The site on this PepSY domain-containing protein poses a mixed chemical problem. Nonpolar side chains lie beside a glutamine-rich helix and a loop of small polar residues, so a binder has to cover greasy surface while leaving nearby amides and backbone groups with hydrogen-bond partners.

Target sequence: MLAMLLATTGLAALSLWPATSDAGDNDHELARQALRQGQVLPLRTVLDQVEQQYQGQVIKVEFDREDGRFVYEIRLLQNDGKVVKLEIDASNGSLISMKRKK

Starting antibody Fv: VH: QVQLVQSGAEVKKPGASVKVSCKASGYNFELAAINWMRQAPGQGLEWMGWIFPFFDTPTYADKFQGRVTFTLDTSISTAYMELSRLRSDDTAVYYCAREVGIAGLFDYWGQGTLVTVSS VL: DVVMTQSPLSLPVTLGQPASISCRSSQSLQVSRRHSLLHWYLQKPGQSPQLLIYLASNRASGVPDRFSGSGSGTDFTLKISRVEAEDVGVYYCMQALQPPYTFGQGTKLEIK

All structures and binding outcomes here are predicted by computation, not measured. Numbering is sequential along each chain. Binder residues are marked heavy or light, and all others belong to the target. The parent is the best design so far.

Trial 1 swaps heavy phenylalanine 54 to leucine and heavy valine 100 to leucine. The phenylalanine, in CDR-H2, lies against target Val84, Met98 and Arg100, with its backbone hydrogen-bonded to Arg100. The valine, in CDR-H3, rests on Ser94. By the score, the variant is far inferior. No reliable pose emerges, so contacts cannot explain the loss.

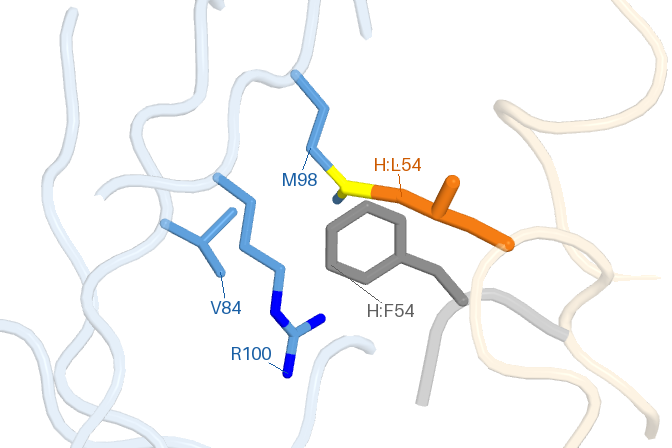
Heavy phenylalanine 54 (gray) to leucine (orange), with target Val84, Met98 and Arg100 (blue). Each close-up shows one of several predicted models, with close polar atoms joined by dashes; a bond that most other predictions lack is treated as absent in the text.

Trial 2 changes light glutamine 98 to arginine, at a CDR-L3 position that only grazes target Gln52. The result is superior by the score and becomes the parent. Arginine also just grazes Gln52, but light Tyr101 and the heavy Ile102 backbone gain hydrogen bonds to Gln53, while some packing elsewhere lapses. The benefit is probably indirect.

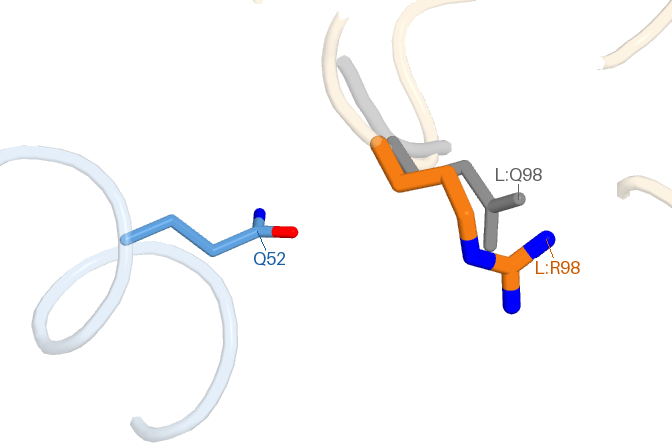
Light glutamine 98 to arginine, beside target Gln52.

Trial 3 takes light histidine 35 to asparagine in CDR-L1, where the ring covers target Val40 and Leu41. The score is essentially unchanged, and the parent stays. Asparagine retains only Leu41, suggesting that the Val40 contact is dispensable.

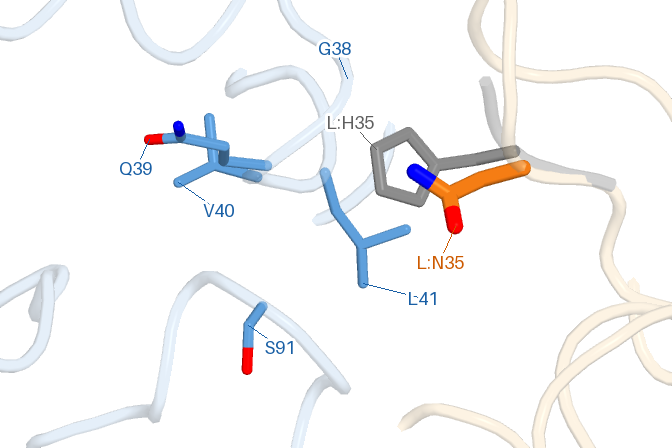
Light histidine 35 to asparagine, near target Val40 and Leu41.

Trial 4 swaps heavy phenylalanine 55 to proline, removing a CDR-H2 ring that sits against target Tyr54, Gln55 and Met98. This proves far inferior by the score. Proline hardly reaches the target, and neighboring heavy Phe54 loses Val84, Met98 and its hydrogen bond to Arg100, bonding to Gln78 instead. Proline likely both removes nonpolar cover and distorts the loop.

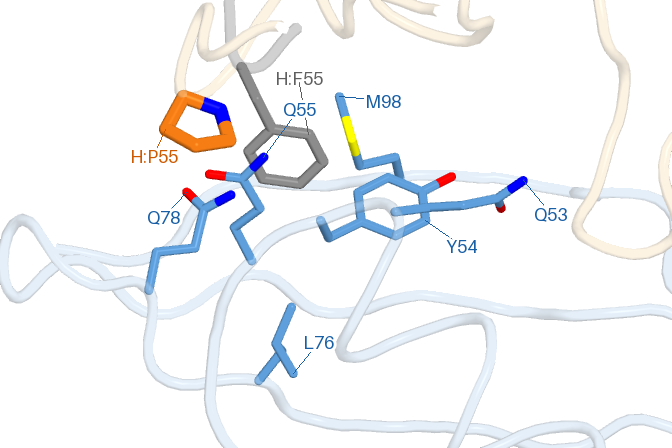
Heavy phenylalanine 55 to proline, with target Tyr54, Gln55, Gln78 and Met98.

Trial 5 combines heavy phenylalanine 52 to isoleucine with light leucine 55 to glycine. The CDR-H2 phenylalanine meets target Tyr54 and Met98, and the CDR-L2 leucine meets Leu41 and Asn92. The pair is inferior by the score. Isoleucine leans on Gln53 instead, glycine holds no lasting contact, and the hydrogen bonds gained in trial 2 disappear. Lost packing at either position could be responsible.

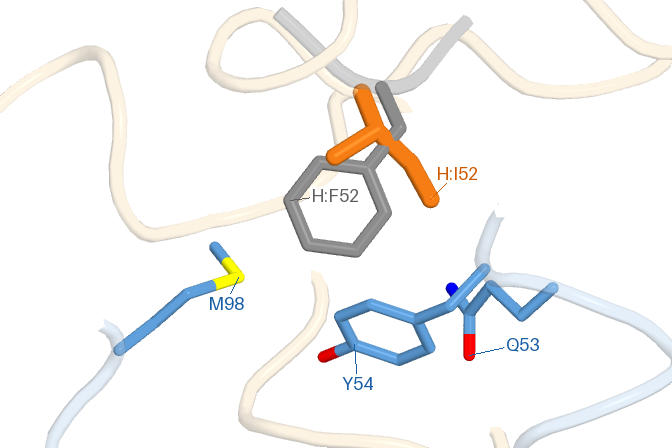
Heavy phenylalanine 52 to isoleucine, with target Gln53, Tyr54 and Met98.

Trial 6 changes heavy phenylalanine 54 to methionine and light tyrosine 101 to threonine. The former covers target Val84, Met98 and Arg100, while the latter hydrogen-bonds to Gln53 from CDR-L3. The score rates the variant far inferior. Methionine keeps Met98 and Arg100 but misses Val84, threonine falls out of steady contact, and heavy Phe55 loses Met98. A flexible chain may replace a flat ring poorly, though the swaps are not separated.

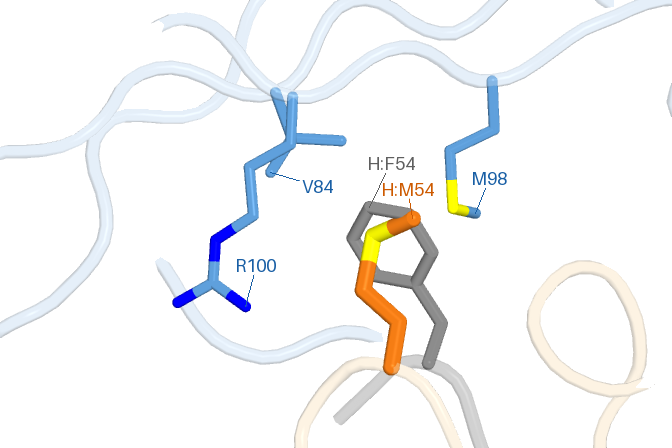
Heavy phenylalanine 54 to methionine, with target Val84, Met98 and Arg100.

Trial 7 pairs heavy phenylalanine 54 to aspartate, on that same patch, with light leucine 37 to histidine, where CDR-L1 brushes target Thr45 and Gln49. This design is far inferior by the score, and its pose is too uncertain to read. Aspartate could in principle pair with Arg100, but burying a charge against Val84 and Met98 would probably be costly.

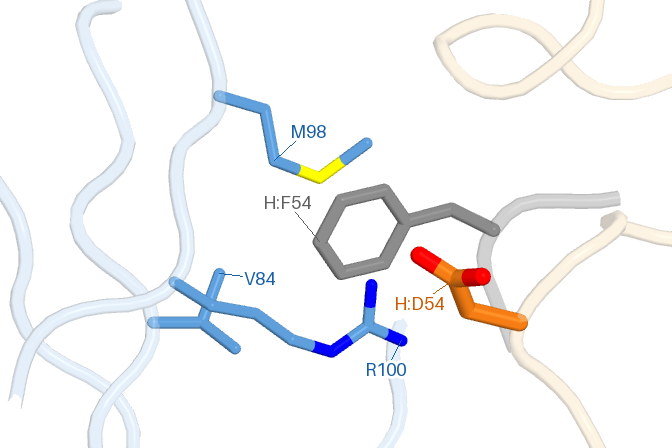
Heavy phenylalanine 54 to aspartate, laid onto the parent's pose beside target Val84, Met98 and Arg100.

Trial 8 swaps heavy threonine 57 to valine and heavy isoleucine 102 to valine. The threonine hydrogen-bonds to target Gln55. The CDR-H3 isoleucine nestles among Gln49, Val50, Tyr54, Ile88 and Gly93, its backbone bonding to Gln53 and the Gly93 backbone. By the score, the outcome is far inferior. Heavy Val57 touches Gln55 but lacks the hydroxyl to bond with it, and the shorter heavy Val102 loses Ile88 and the Gln53 bond. Either an underfilled pocket or the lost polar contacts could account for this.

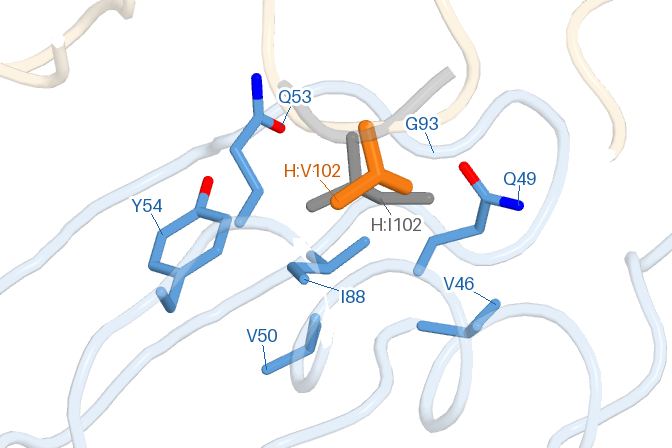
Heavy isoleucine 102 to valine, among target Gln49, Val50, Tyr54, Ile88 and Gly93.

Trial 9 changes light tyrosine 101 to valine, replacing a hydrogen-bond partner of target Gln53. It scores about level with the parent, which is retained. Valine makes no stable contact, and heavy Glu99 also loses its bond to Gln53. The tyrosine thus seems expendable, which points toward the heavy-chain methionine as the problem in trial 6, although valine is not threonine.

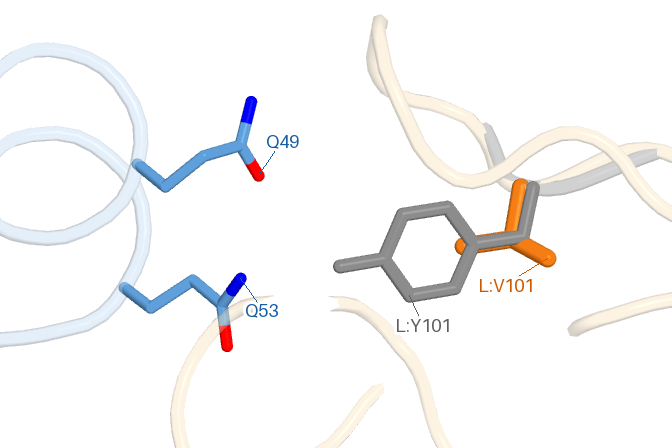
Light tyrosine 101 to valine, with target Gln49 and Gln53.

Trial 10 takes heavy leucine 31 to glutamine and heavy valine 100 to glycine. The CDR-H1 leucine touches target Met98, and the valine touches Ser94. The variant comes out inferior by the score. Glutamine stays on Met98 and bonds to its backbone, and glycine forms a backbone-to-backbone bond with Leu95. However, heavy Ile102 loses Val50, Ile88 and its Gln53 bond, so a shifted CDR-H3 may outweigh the new hydrogen bonds.

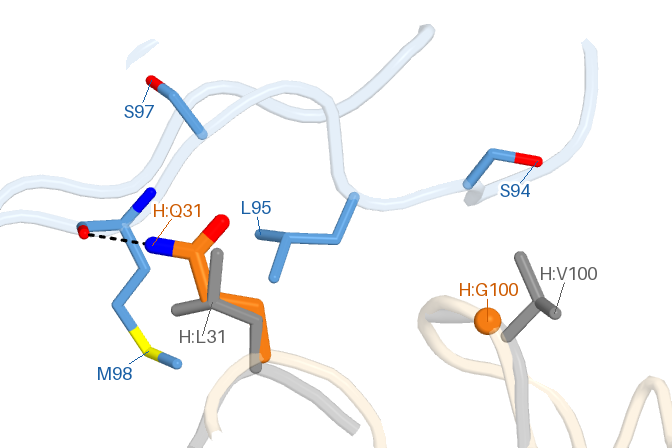
Heavy leucine 31 to glutamine and heavy valine 100 to glycine, with target Ser94, Leu95 and Met98.

Trial 11 joins heavy phenylalanine 52 to leucine with heavy valine 100 to glycine, altering the ring on target Tyr54 and Met98 and the side chain on Ser94. The score places it far below the parent. Leucine reaches Gln53 and Tyr54 but not Met98, the glycine backbone bonds to Ser94, and light Leu55 loses Asn92. Both aliphatic replacements of heavy Phe52 give up Met98, which suggests a role for the ring, though neither is tested alone.

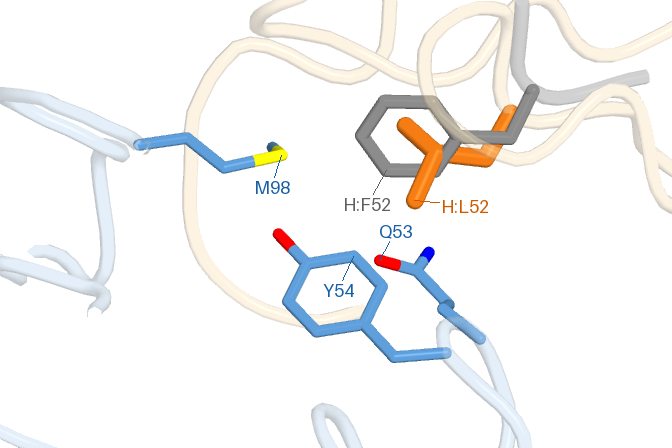
Heavy phenylalanine 52 to leucine, with target Gln53, Tyr54 and Met98.

Trial 12 swaps heavy threonine 57 to histidine, beside target Gln55, and heavy isoleucine 102 to tyrosine, in the pocket lined by Val50, Tyr54 and Ile88. The combination is far inferior by the score and yields no trustworthy pose. Tyrosine may be too bulky for the pocket, but there are no contacts to confirm this.

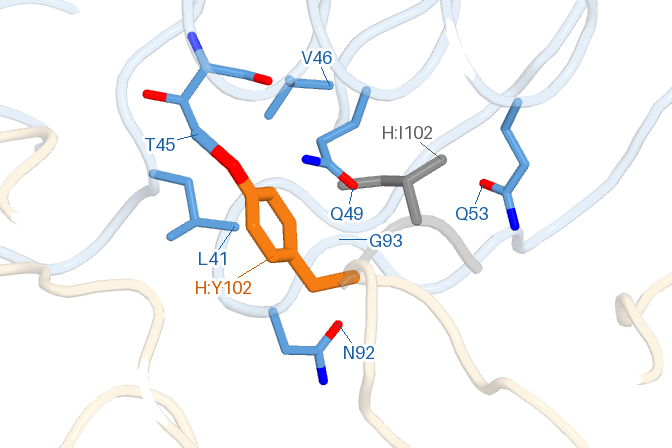
Heavy isoleucine 102 to tyrosine, with target Val46, Gln49, Gln53 and Gly93.

Trial 13 changes light arginine 34 to serine. This CDR-L1 arginine lies over target Gly38 and bonds to the Gln37 backbone. The score barely moves, so the parent stands. Serine bonds to the Gly38 backbone instead, implying that neither length nor positive charge is needed here.

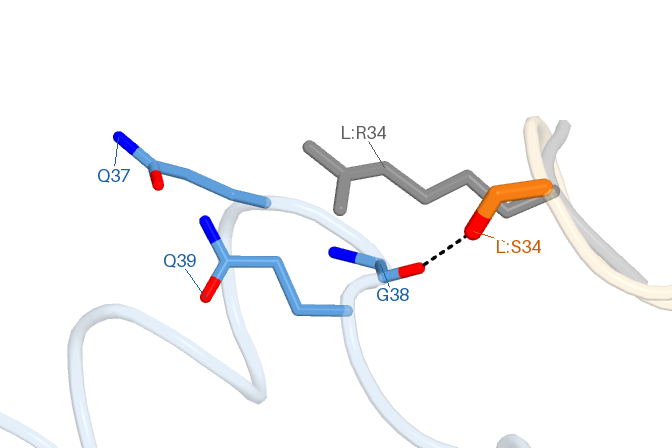
Light arginine 34 to serine, with target Gln37, Gly38 and Gln39.

Trial 14 alters CDR-H3, taking heavy alanine 103 to glycine and heavy leucine 105 to arginine. The alanine only skims target Gln53, Asn92 and Gly93, and the leucine skims Asn92. By the score this design is superior, and both swaps pass into the parent. The glycine backbone bonds to Gln49 and Gln53, while arginine lies along Asn92 and bonds to its backbone and to Ser94. Heavy Ile102 trades Val50 for Val46 and loses its Gln53 bond. Glycine may let the loop approach the helix as arginine reaches oxygen atoms on the target loop, but neither can be credited alone.

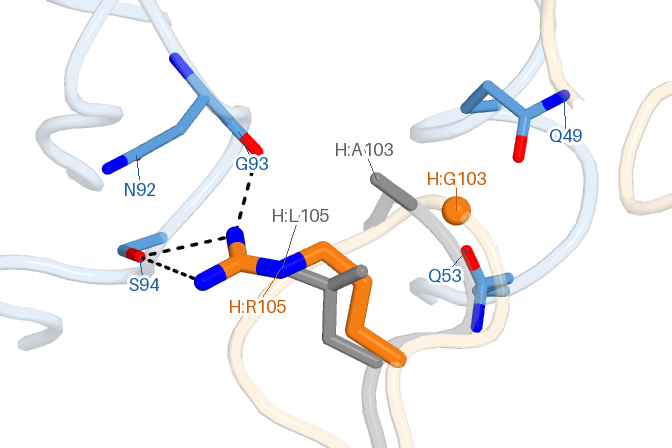
Heavy alanine 103 to glycine and heavy leucine 105 to arginine, with target Gln49, Gln53, Asn92 and Ser94.

Trial 15 swaps heavy arginine 105 to glutamate and light tyrosine 101 to histidine. The arginine holds target Asn92 and Ser94, whereas the tyrosine now only brushes Gln49 and Gln53. The result is inferior by the score. Glutamate scarcely meets Asn92, histidine has no persistent contact, and heavy Gly103 loses its bonds to the helix. Glutamate's inability to donate arginine's hydrogen bonds is a plausible cause, given the earlier tolerance at light position 101.

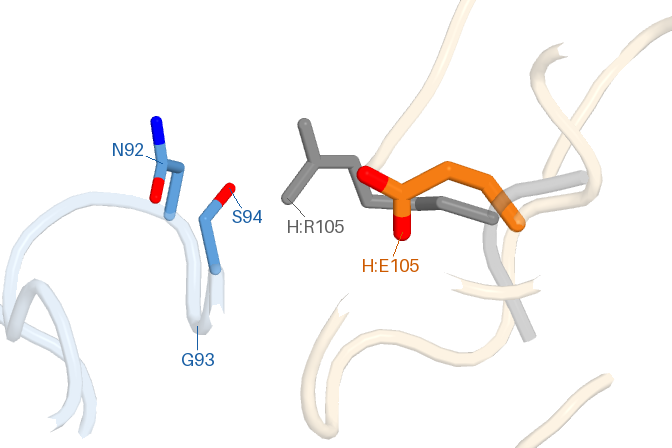
Heavy arginine 105 to glutamate, with target Asn92, Gly93 and Ser94.

Trial 16 changes heavy glycine 103 to isoleucine, where the backbone bonds to target Gln49 and Gln53. Variant and parent are comparable by the score, and the parent is kept. Isoleucine makes only glancing contacts, but heavy Ile102 regains Val50 and its Gln53 bond, perhaps in compensation. Glycine therefore appears optional, which makes the arginine the likelier source of the gain in trial 14.

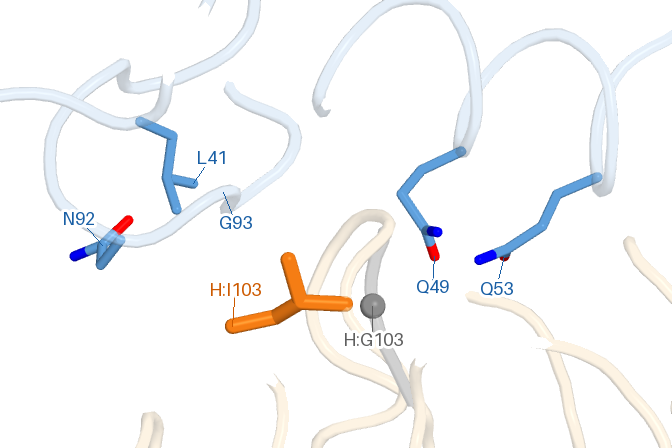
Heavy glycine 103 to isoleucine, with target Leu41, Gln49, Gln53, Asn92 and Gly93.

The best design overall comes from trial 14, carrying light glutamine 98 to arginine, heavy alanine 103 to glycine and heavy leucine 105 to arginine. It is far superior to the start by the score, and its interface is predicted with confidence.

Final sequence: VH: QVQLVQSGAEVKKPGASVKVSCKASGYNFELAAINWMRQAPGQGLEWMGWIFPFFDTPTYADKFQGRVTFTLDTSISTAYMELSRLRSDDTAVYYCAREVGIGGRFDYWGQGTLVTVSS VL: DVVMTQSPLSLPVTLGQPASISCRSSQSLQVSRRHSLLHWYLQKPGQSPQLLIYLASNRASGVPDRFSGSGSGTDFTLKISRVEAEDVGVYYCMQALRPPYTFGQGTKLEIK

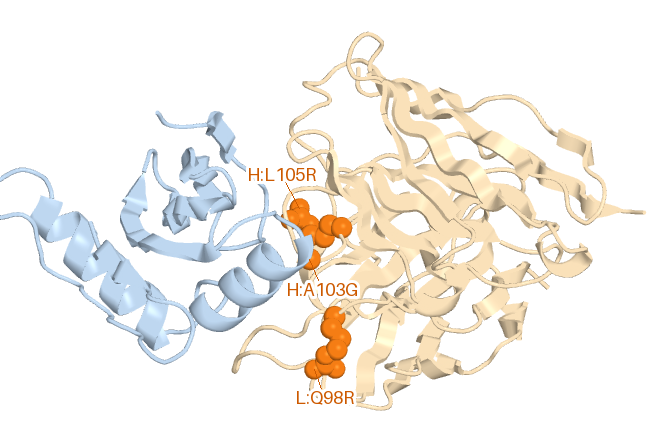
The whole final complex, with the target pale blue, the binder pale orange and side chains that differ from the start as orange spheres.

For this target, the predictions favor an interface carried mainly by the heavy chain. Phenylalanines at heavy 52, 54 and 55 cover the patch around target Tyr54, Val84 and Met98, with heavy Thr57 alongside on Gln55. A branched nonpolar side chain the size of isoleucine at heavy 102 fits between the helix and Ile88. Among these positions, only heavy 55 is tested alone. The predictions also favor a long hydrogen-bond donor at heavy 105, facing Asn92 and Ser94, and arginine at light 98, whose benefit its own contacts do not explain.

Light positions 34, 35 and 101 and heavy 103 tolerate the single swaps tried on them. The changes to avoid, as modelled, are removing the CDR-H2 rings, placing proline at heavy 55, resizing heavy 100 or 102, and putting a negative charge at heavy 105. Extra hydrogen bonds do not appear to repay the loss of central nonpolar packing.